Student: The target is the sulfur carrier protein ThiS from Ruminococcus: MQVNGVSIPLEKPQTLLEFLNEKGYNLHRIAVERNEKIEAKEDYATIILQDSDVIEIVSFMGGGAC

The starting nanobody, numbered sequentially along its chain, is: QVQLVESGGGLVQPGGSLRLSCAASGFTISNYHMTWVRQAPGKGPEWIAVIFRRGSIYRTDSTKGRFTISRDNAKNTLYLQMTSLKPEDTALYYCAKLDSIDHRGHSMYRGPGTQVTVSS

Here is the predicted structure of the unmutated complex.
Amino acid sequence: MQVNGVSIPLEKPQTLLEFLNEKGYNLHRIAVERNEKIEAKEDYATIILQDSDVIEIVSFMGGGAC
Amino acid sequence: QVQLVESGGGLVQPGGSLRLSCAASGFTISNYHMTWVRQAPGKGPEWIAVIFRRGSIYRTDSTKGRFTISRDNAKNTLYLQMTSLKPEDTALYYCAKLDSIDHRGHSMYRGPGTQVTVSS
Repeated sequence: MQVNGVSIPLEKPQTLLEFLNEKGYNLHRIAVERNEKIEAKEDYATIILQDSDVIEIVSFMGGGAC
Repeated sequence: QVQLVESGGGLVQPGGSLRLSCAASGFTISNYHMTWVRQAPGKGPEWIAVIFRRGSIYRTDSTKGRFTISRDNAKNTLYLQMTSLKPEDTALYYCAKLDSIDHRGHSMYRGPGTQVTVSS
């Protein structure tokens, strides 16, 4: 599985929600593109990650630019 | 050298429309996630929309679908189409290039911004 261009092995079956929580993302401040499709936040719990998945995650940083 | 230059701002009446442009140089915009951010006086920055490098678009709920991000890769230019403008949309609008630095975050390079003022 690729996340932001980094290869990350799936050692166990897990949902997108479980993965995002395990990695410590703030779910209110991210956008997720999975396989060239924006995934809605309500779908995170039902999406089962696969080894072939290509995931891009953008995190919205408040006030810290410059 | 990386450069972003926003334009298209100005004074507009409530209910009006504007299209903001962000001309990029020193990099190819289709290789990066690109975003629009606004900052009103006395407020923190507010994310509006992201176009992912592969073309997928995420919009925040804050504008209730009135604003549309797009790009023209041939012109290396990012756009924000704004409609049904309201006085609360008055802010400095800027574009930014997002560089992925790890799985959790991005560095942001922003332009100087263009002022949008919505007033009668």

Tutor: All the structures and outcomes here are computed predictions, with no experimental test behind them.

Student: What does Ser56→Asn + Tyr58→Trp do in the binder's CDR2?

Tutor: It scores below the starting design, which remains the parent, our best so far. Asn56 keeps serine's hydrogen bonds to target Glu33 and the Glu36 backbone. Trp58 still rests against target Ala31 but loses Ile38, despite its larger ring.

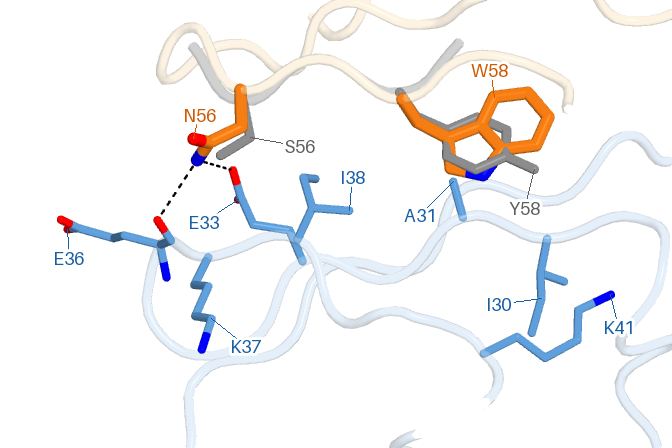
Ser56→Asn + Tyr58→Trp near target Ala31, Glu33 and Ile38, with old side chains gray, new ones orange and target residues blue. The close-ups each come from a single predicted structure, whose polar contacts are dashed; only those that persist from model to model count as bonds in the text.

Student: And Tyr58→Leu + Arg104→Leu?

Tutor: Predicted affinity decreases. Leu58 trades target Ala31 and Ile38 for Phe60. In CDR3, leucine's side chain cannot reproduce arginine's hydrogen bond to the target Gly24 backbone. Binder His103 also loses its bond to target Asn4, and gains elsewhere apparently fail to compensate.

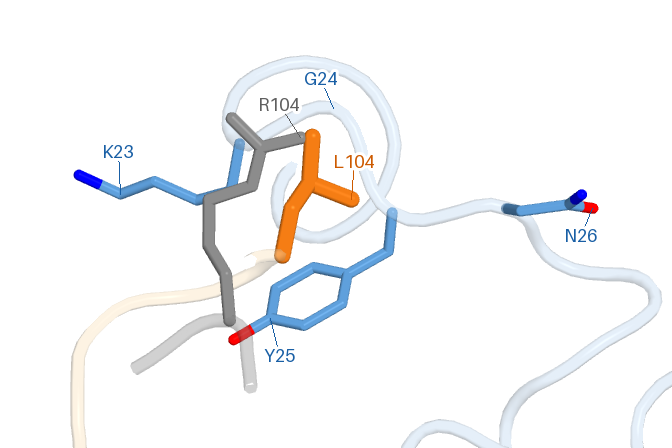
Arg104→Leu beside target Gly24 and Tyr25.

Student: What about Phe52→Val + Tyr58→Arg + Arg104→Lys?

Tutor: The calculation strongly disfavors it and gives no reliable pose. In the parent, CDR2's Phe52 lies across target Ala31, Glu33, Ile38, Glu56 and Val58. Valine probably cannot span that surface, though the other swaps may contribute.

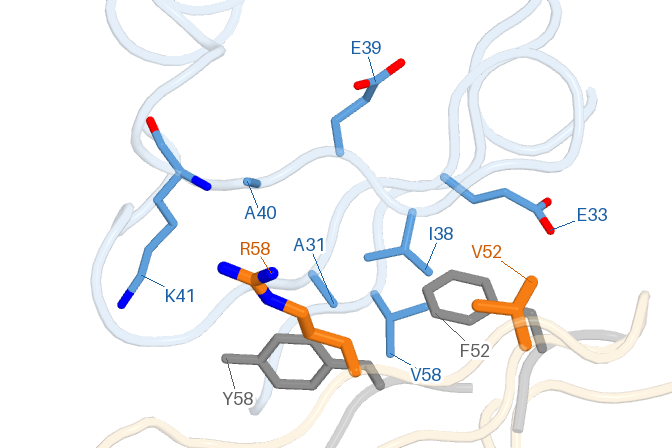
Phe52→Val + Tyr58→Arg near target Ala31, Ile38 and Val58.

Student: How does Ser56→Thr + Tyr58→Thr + Arg104→Gly fare?

Tutor: It is inferior by the score. The pose moves, with Thr56 keeping the hydrogen bond to target Glu33 but losing the one to Glu36. Thr58 no longer reaches target Ala31. Gly104 bonds to target Tyr25 through its backbone but has no side chain to lay against it.

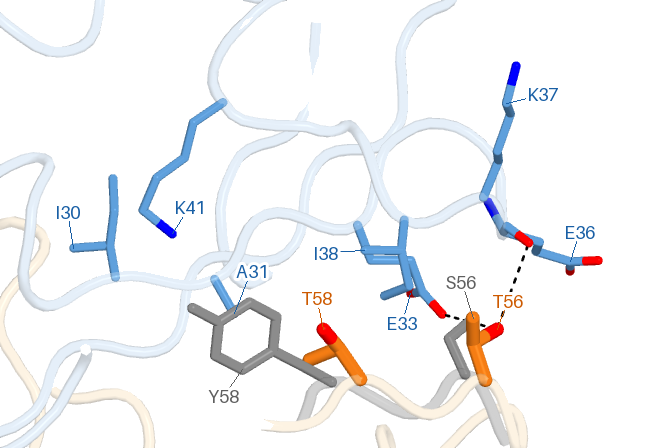
Ser56→Thr + Tyr58→Thr with target Ala31, Glu33, Glu36 and Ile38.

Student: And His33→Ile + His103→Pro + His106→Gln?

Tutor: It scores about level with the parent, which stays. In CDR1, Ile33 loses the hydrogen bond to target Glu56 and only grazes it. In CDR3, Pro103 leans on target Tyr25 but gives up backbone bonds to Asn4 and Tyr25, while Gln106 gains bonds to the target backbone at Ile57 and Ser59. These changes may cancel.

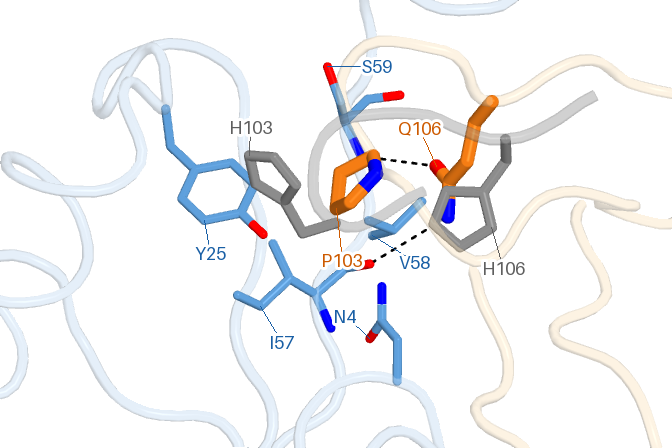
His103→Pro + His106→Gln near target Tyr25, Ile57 and Ser59, with the old binder laid onto the new pose.

Student: What happens with Val50→Ala + Phe52→Tyr + Arg53→Gly?

Tutor: Predicted affinity decreases sharply, and the binder's placement is uncertain. Glycine removes the charge that pairs with target Glu56, alanine shortens a side chain touching target Val58, and tyrosine adds a hydroxyl that may be hard to bury.

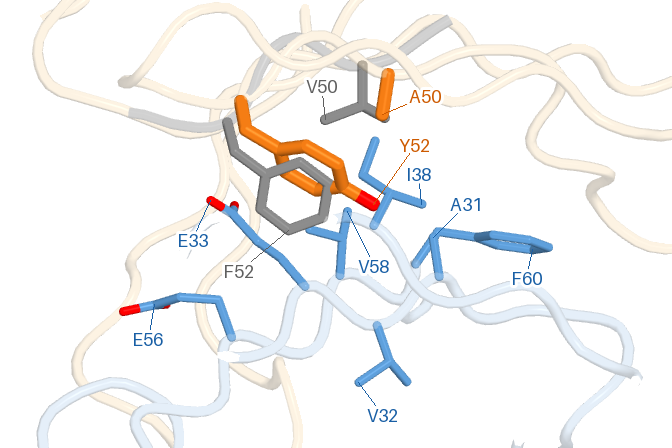
Val50→Ala + Phe52→Tyr near target Glu33, Glu56 and Val58.

Student: And Val50→Ala + Arg54→Lys + Tyr58→Phe?

Tutor: This design scores below the parent. The swaps are chemically mild, and lysine retains the charge that Arg54 offers target Glu36. Without a dependable pose, the contacts cannot explain the decline.

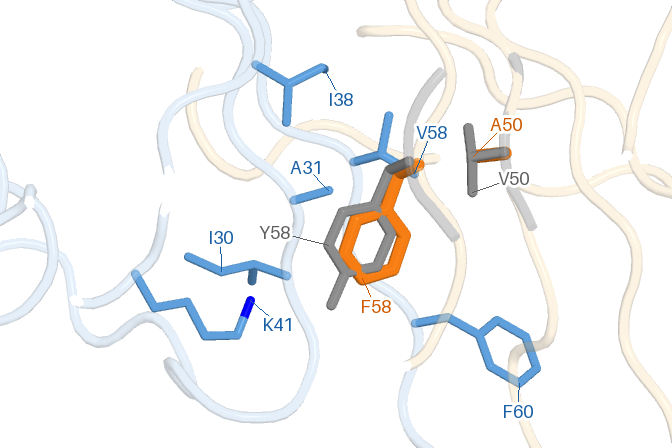
Val50→Ala + Tyr58→Phe beside target Ala31, Ile38 and Val58.

Student: What about Val50→Tyr + Phe52→Met + Tyr58→Trp?

Tutor: It is far inferior by the score, with no clear binding mode. All three remain largely hydrophobic, so shape may be the trouble: two side chains grow, while a flexible chain replaces the flat ring over target Ile38 and Val58.

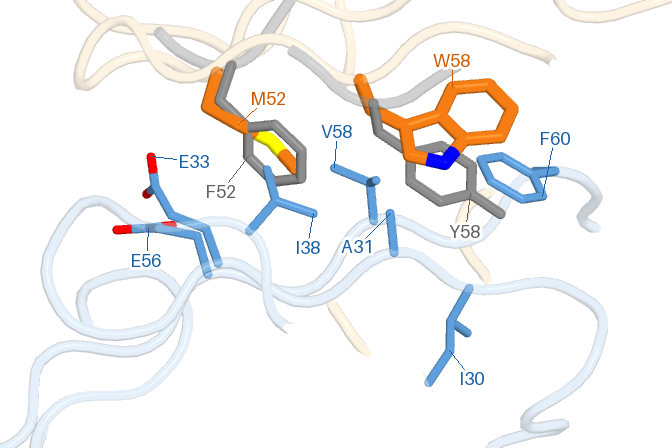
Phe52→Met + Tyr58→Trp with target Ala31, Ile38 and Val58.

Student: How about Phe52→Val + Arg53→Lys + Arg104→Asn?

Tutor: That is predicted to weaken binding greatly. No trustworthy pose emerges. Lysine could still pair with target Glu56, but the binder loses its Phe52 ring and the long arginine reaching target Gly24 and Tyr25.

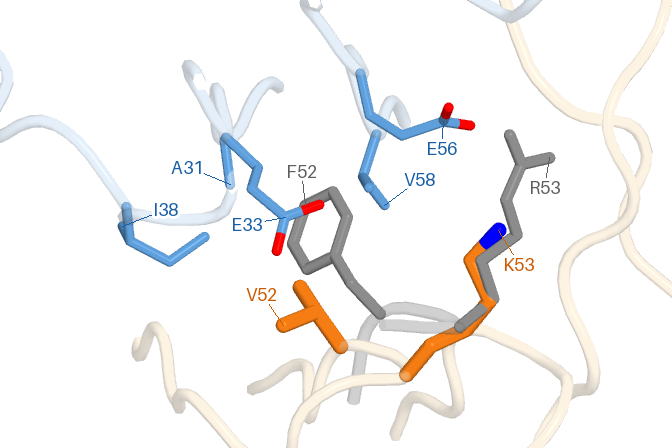
Phe52→Val + Arg53→Lys near target Ile38, Glu56 and Val58.

Student: And Phe52→Asn + Ile57→Tyr + His106→Val?

Tutor: It scores far below the parent, and its pose is unresolved. Binder Ile57 only brushes target Ile38 in the parent, whereas Phe52 and His106 both cover target Val58. Small, polar asparagine seems a poor match for that hydrophobic surface.

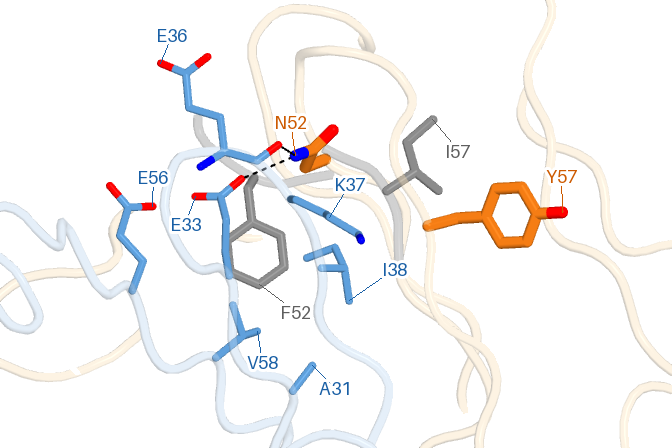
Phe52→Asn + Ile57→Tyr beside target Glu33, Ile38 and Val58.

Student: What does His33→Ile + His103→Val do?

Tutor: Predicted affinity increases, and this becomes the parent. Val103 keeps the backbone bonds to target Asn4 and Tyr25 and adds hydrophobic contact with Val3 and Ile8. Ile33 lies against target Glu56 and Val58 without histidine's hydrogen bond, and binder Ser100 now engages target Asn4. Covering the new patch plausibly helps, though neither swap is isolated.

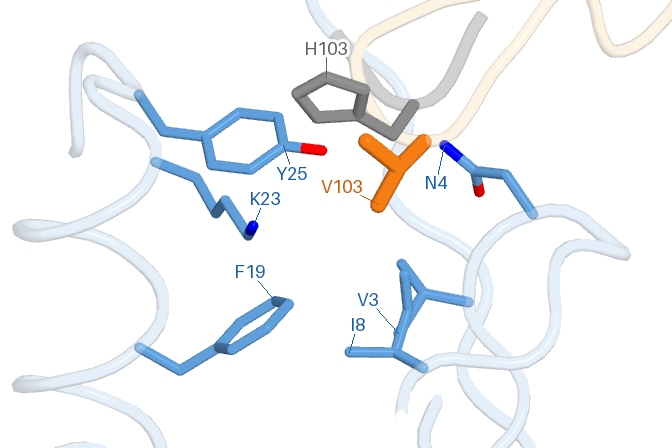
His103→Val among target Val3, Asn4, Ile8 and Tyr25.

Student: And Ser100→Phe + Val103→Tyr + His106→Gln?

Tutor: The calculation favors it, so all three swaps carry forward. Tyr103 preserves valine's contacts and extends to target Val6 and Lys23, as suits a larger ring. Phe100 touches target Asn4 but sacrifices serine's hydrogen bonds. Gln106 leaves target Glu56 and Val58 for Ser59 and Met61, bonding to the Ser59 backbone. In the binder's framework, Trp47 gains a bond to the target Met61 backbone.

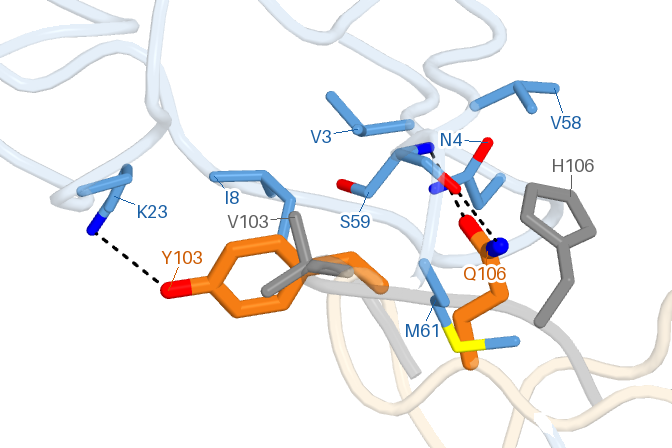
Val103→Tyr + His106→Gln with target Val3, Ile8, Lys23 and Ser59.

Student: What about Ser56→Ala + Tyr103→Pro + Gln106→Ser?

Tutor: It scores far below the new parent. Ala56 loses the bonds to target Glu33 and Glu36, and Ser106 hardly reaches target Ser59. Pro103 abandons target Val3, Val6 and Ile8. Proline has no backbone NH, and the bonds to target Asn4 and Tyr25 give way to one with Ser59.

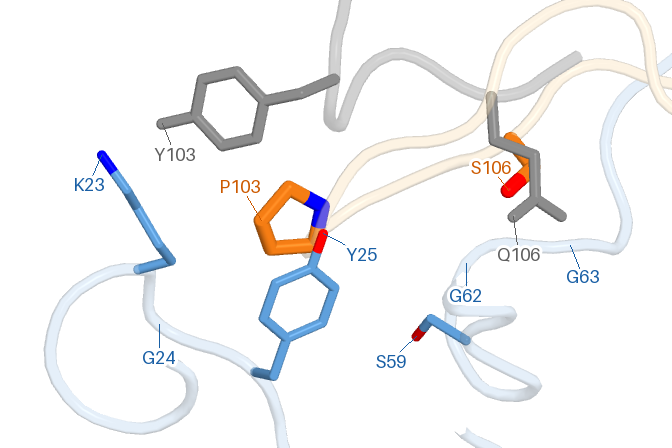
Tyr103→Pro + Gln106→Ser near target Tyr25 and Ser59, with the old binder superimposed on the new pose.

Student: How does Phe52→Lys + Arg53→Thr fare?

Tutor: It is strongly disfavored by the calculation, with no credible pose. Lysine might seem suited to target Glu33 and Glu56, but it probably cannot replace the ring's hydrophobic contacts. Threonine also removes the salt bridge to target Glu56.

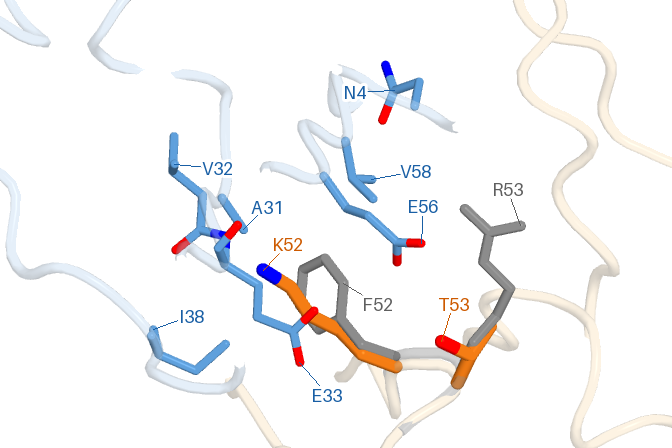
Phe52→Lys + Arg53→Thr near target Glu33 and Glu56, with the variant laid onto the parent's pose.

Student: And Tyr103→Pro + Gln106→Ser, keeping Ser56?

Tutor: Predicted affinity again decreases steeply, so the earlier loss does not require Ala56. The binder shifts, and although both new residues bond to target Ser59, position 103 loses the hydrophobic patch. Proline may have been tolerated in place of His103 because histidine had no such packing to lose.

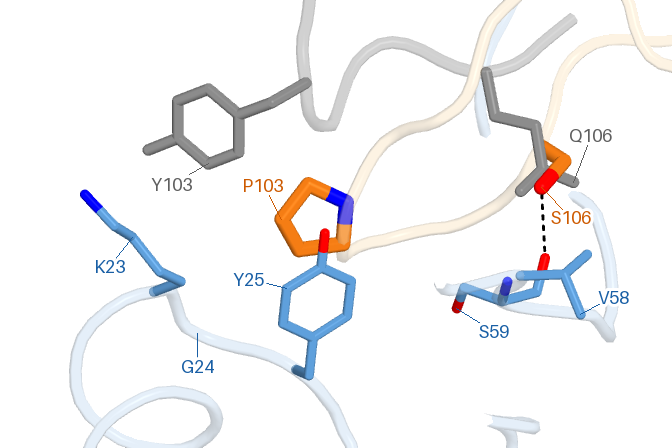
Tyr103→Pro + Gln106→Ser beside target Lys23, Tyr25 and Ser59, with the old binder overlaid on the new pose.

Student: What about Phe52→Arg + Phe100→Arg + Met108→Val?

Tutor: By the score it is far inferior, and the new contacts are uncertain. Charges replace two rings, including the one over target Ile38 and Val58, and the CDR3 side chain touching target Met61 shortens. Lost packing is a plausible cause.

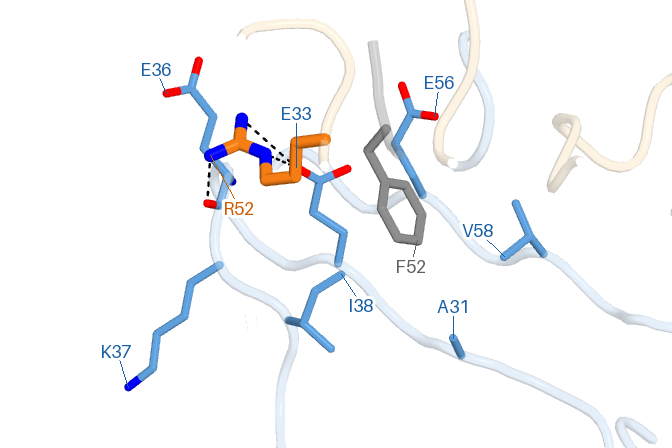
Phe52→Arg among target Glu33, Ile38, Glu56 and Val58.

Student: And Ile33→Pro + Arg54→Lys + Leu98→Gly?

Tutor: Together they are predicted to weaken binding severely. In an altered pose, Pro33 keeps target Val58 but loses Glu56, and Lys54 touches target Glu36 without the salt bridge. Glycine removes the CDR3 leucine's contact with target Val58, so all three loops give something up.

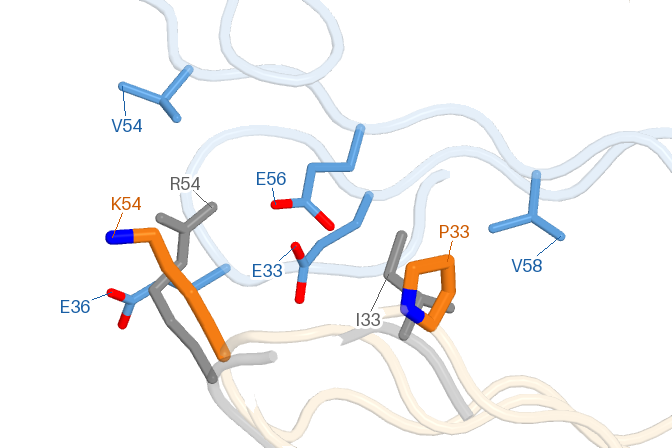
Ile33→Pro + Arg54→Lys near target Glu36, Glu56 and Val58.

Student: What happens with Ser56→Ala + Tyr58→His + Gly105→His?

Tutor: It scores above the parent and replaces it. Ala56 keeps contact with target Ile38 but loses serine's hydrogen bonds. His58 retains target Ala31 and Phe60 while releasing Ile38, and His105 makes no lasting contact. Elsewhere, binder Val50 gains target Phe60 and binder Thr60 gains target Cys66, but other contacts disappear. The contacts do not clearly explain the improvement.

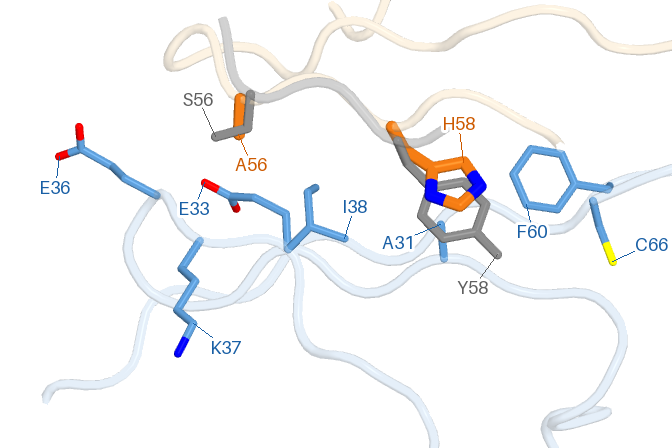
Ser56→Ala + Tyr58→His with target Ala31, Ile38 and Phe60.

Student: Which design is best overall?

Tutor: That one, which scores far above the start. It carries His33→Ile + Ser56→Ala + Tyr58→His + Ser100→Phe + His103→Tyr + Gly105→His + His106→Gln: QVQLVESGGGLVQPGGSLRLSCAASGFTISNYIMTWVRQAPGKGPEWIAVIFRRGAIHRTDSTKGRFTISRDNAKNTLYLQMTSLKPEDTALYYCAKLDFIDYRHQSMYRGPGTQVTVSS

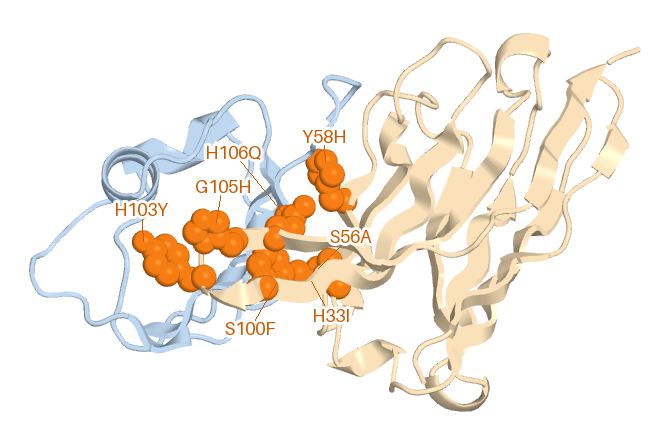
The final complex, with the target pale blue, the binder pale orange and side chains that differ from the start as orange spheres.

Student: What does this target want from a binder?

Tutor: The predictions favor hydrophobic cover for target Ile38, Val58 and Phe60, supplied by binder Phe52 together with Ile33, Trp47, Val50 and Leu98. Alongside, binder Arg53 and Arg54 offer positive charge to the target's glutamates. In CDR3, they favor a hydrophobic or aromatic residue at 103 that covers target Val3 and Ile8 while its backbone bonds to Asn4 and Tyr25. Binder Arg104 and Gln106 add long polar side chains that reach the target backbone. Binder position 56 can be small and nonpolar, and 58 accepts histidine.

They disfavor designs that replace Phe52, exchange Tyr103 for proline, or give up those arginines or Leu98. Because these swaps always come in groups, each position's share remains an inference.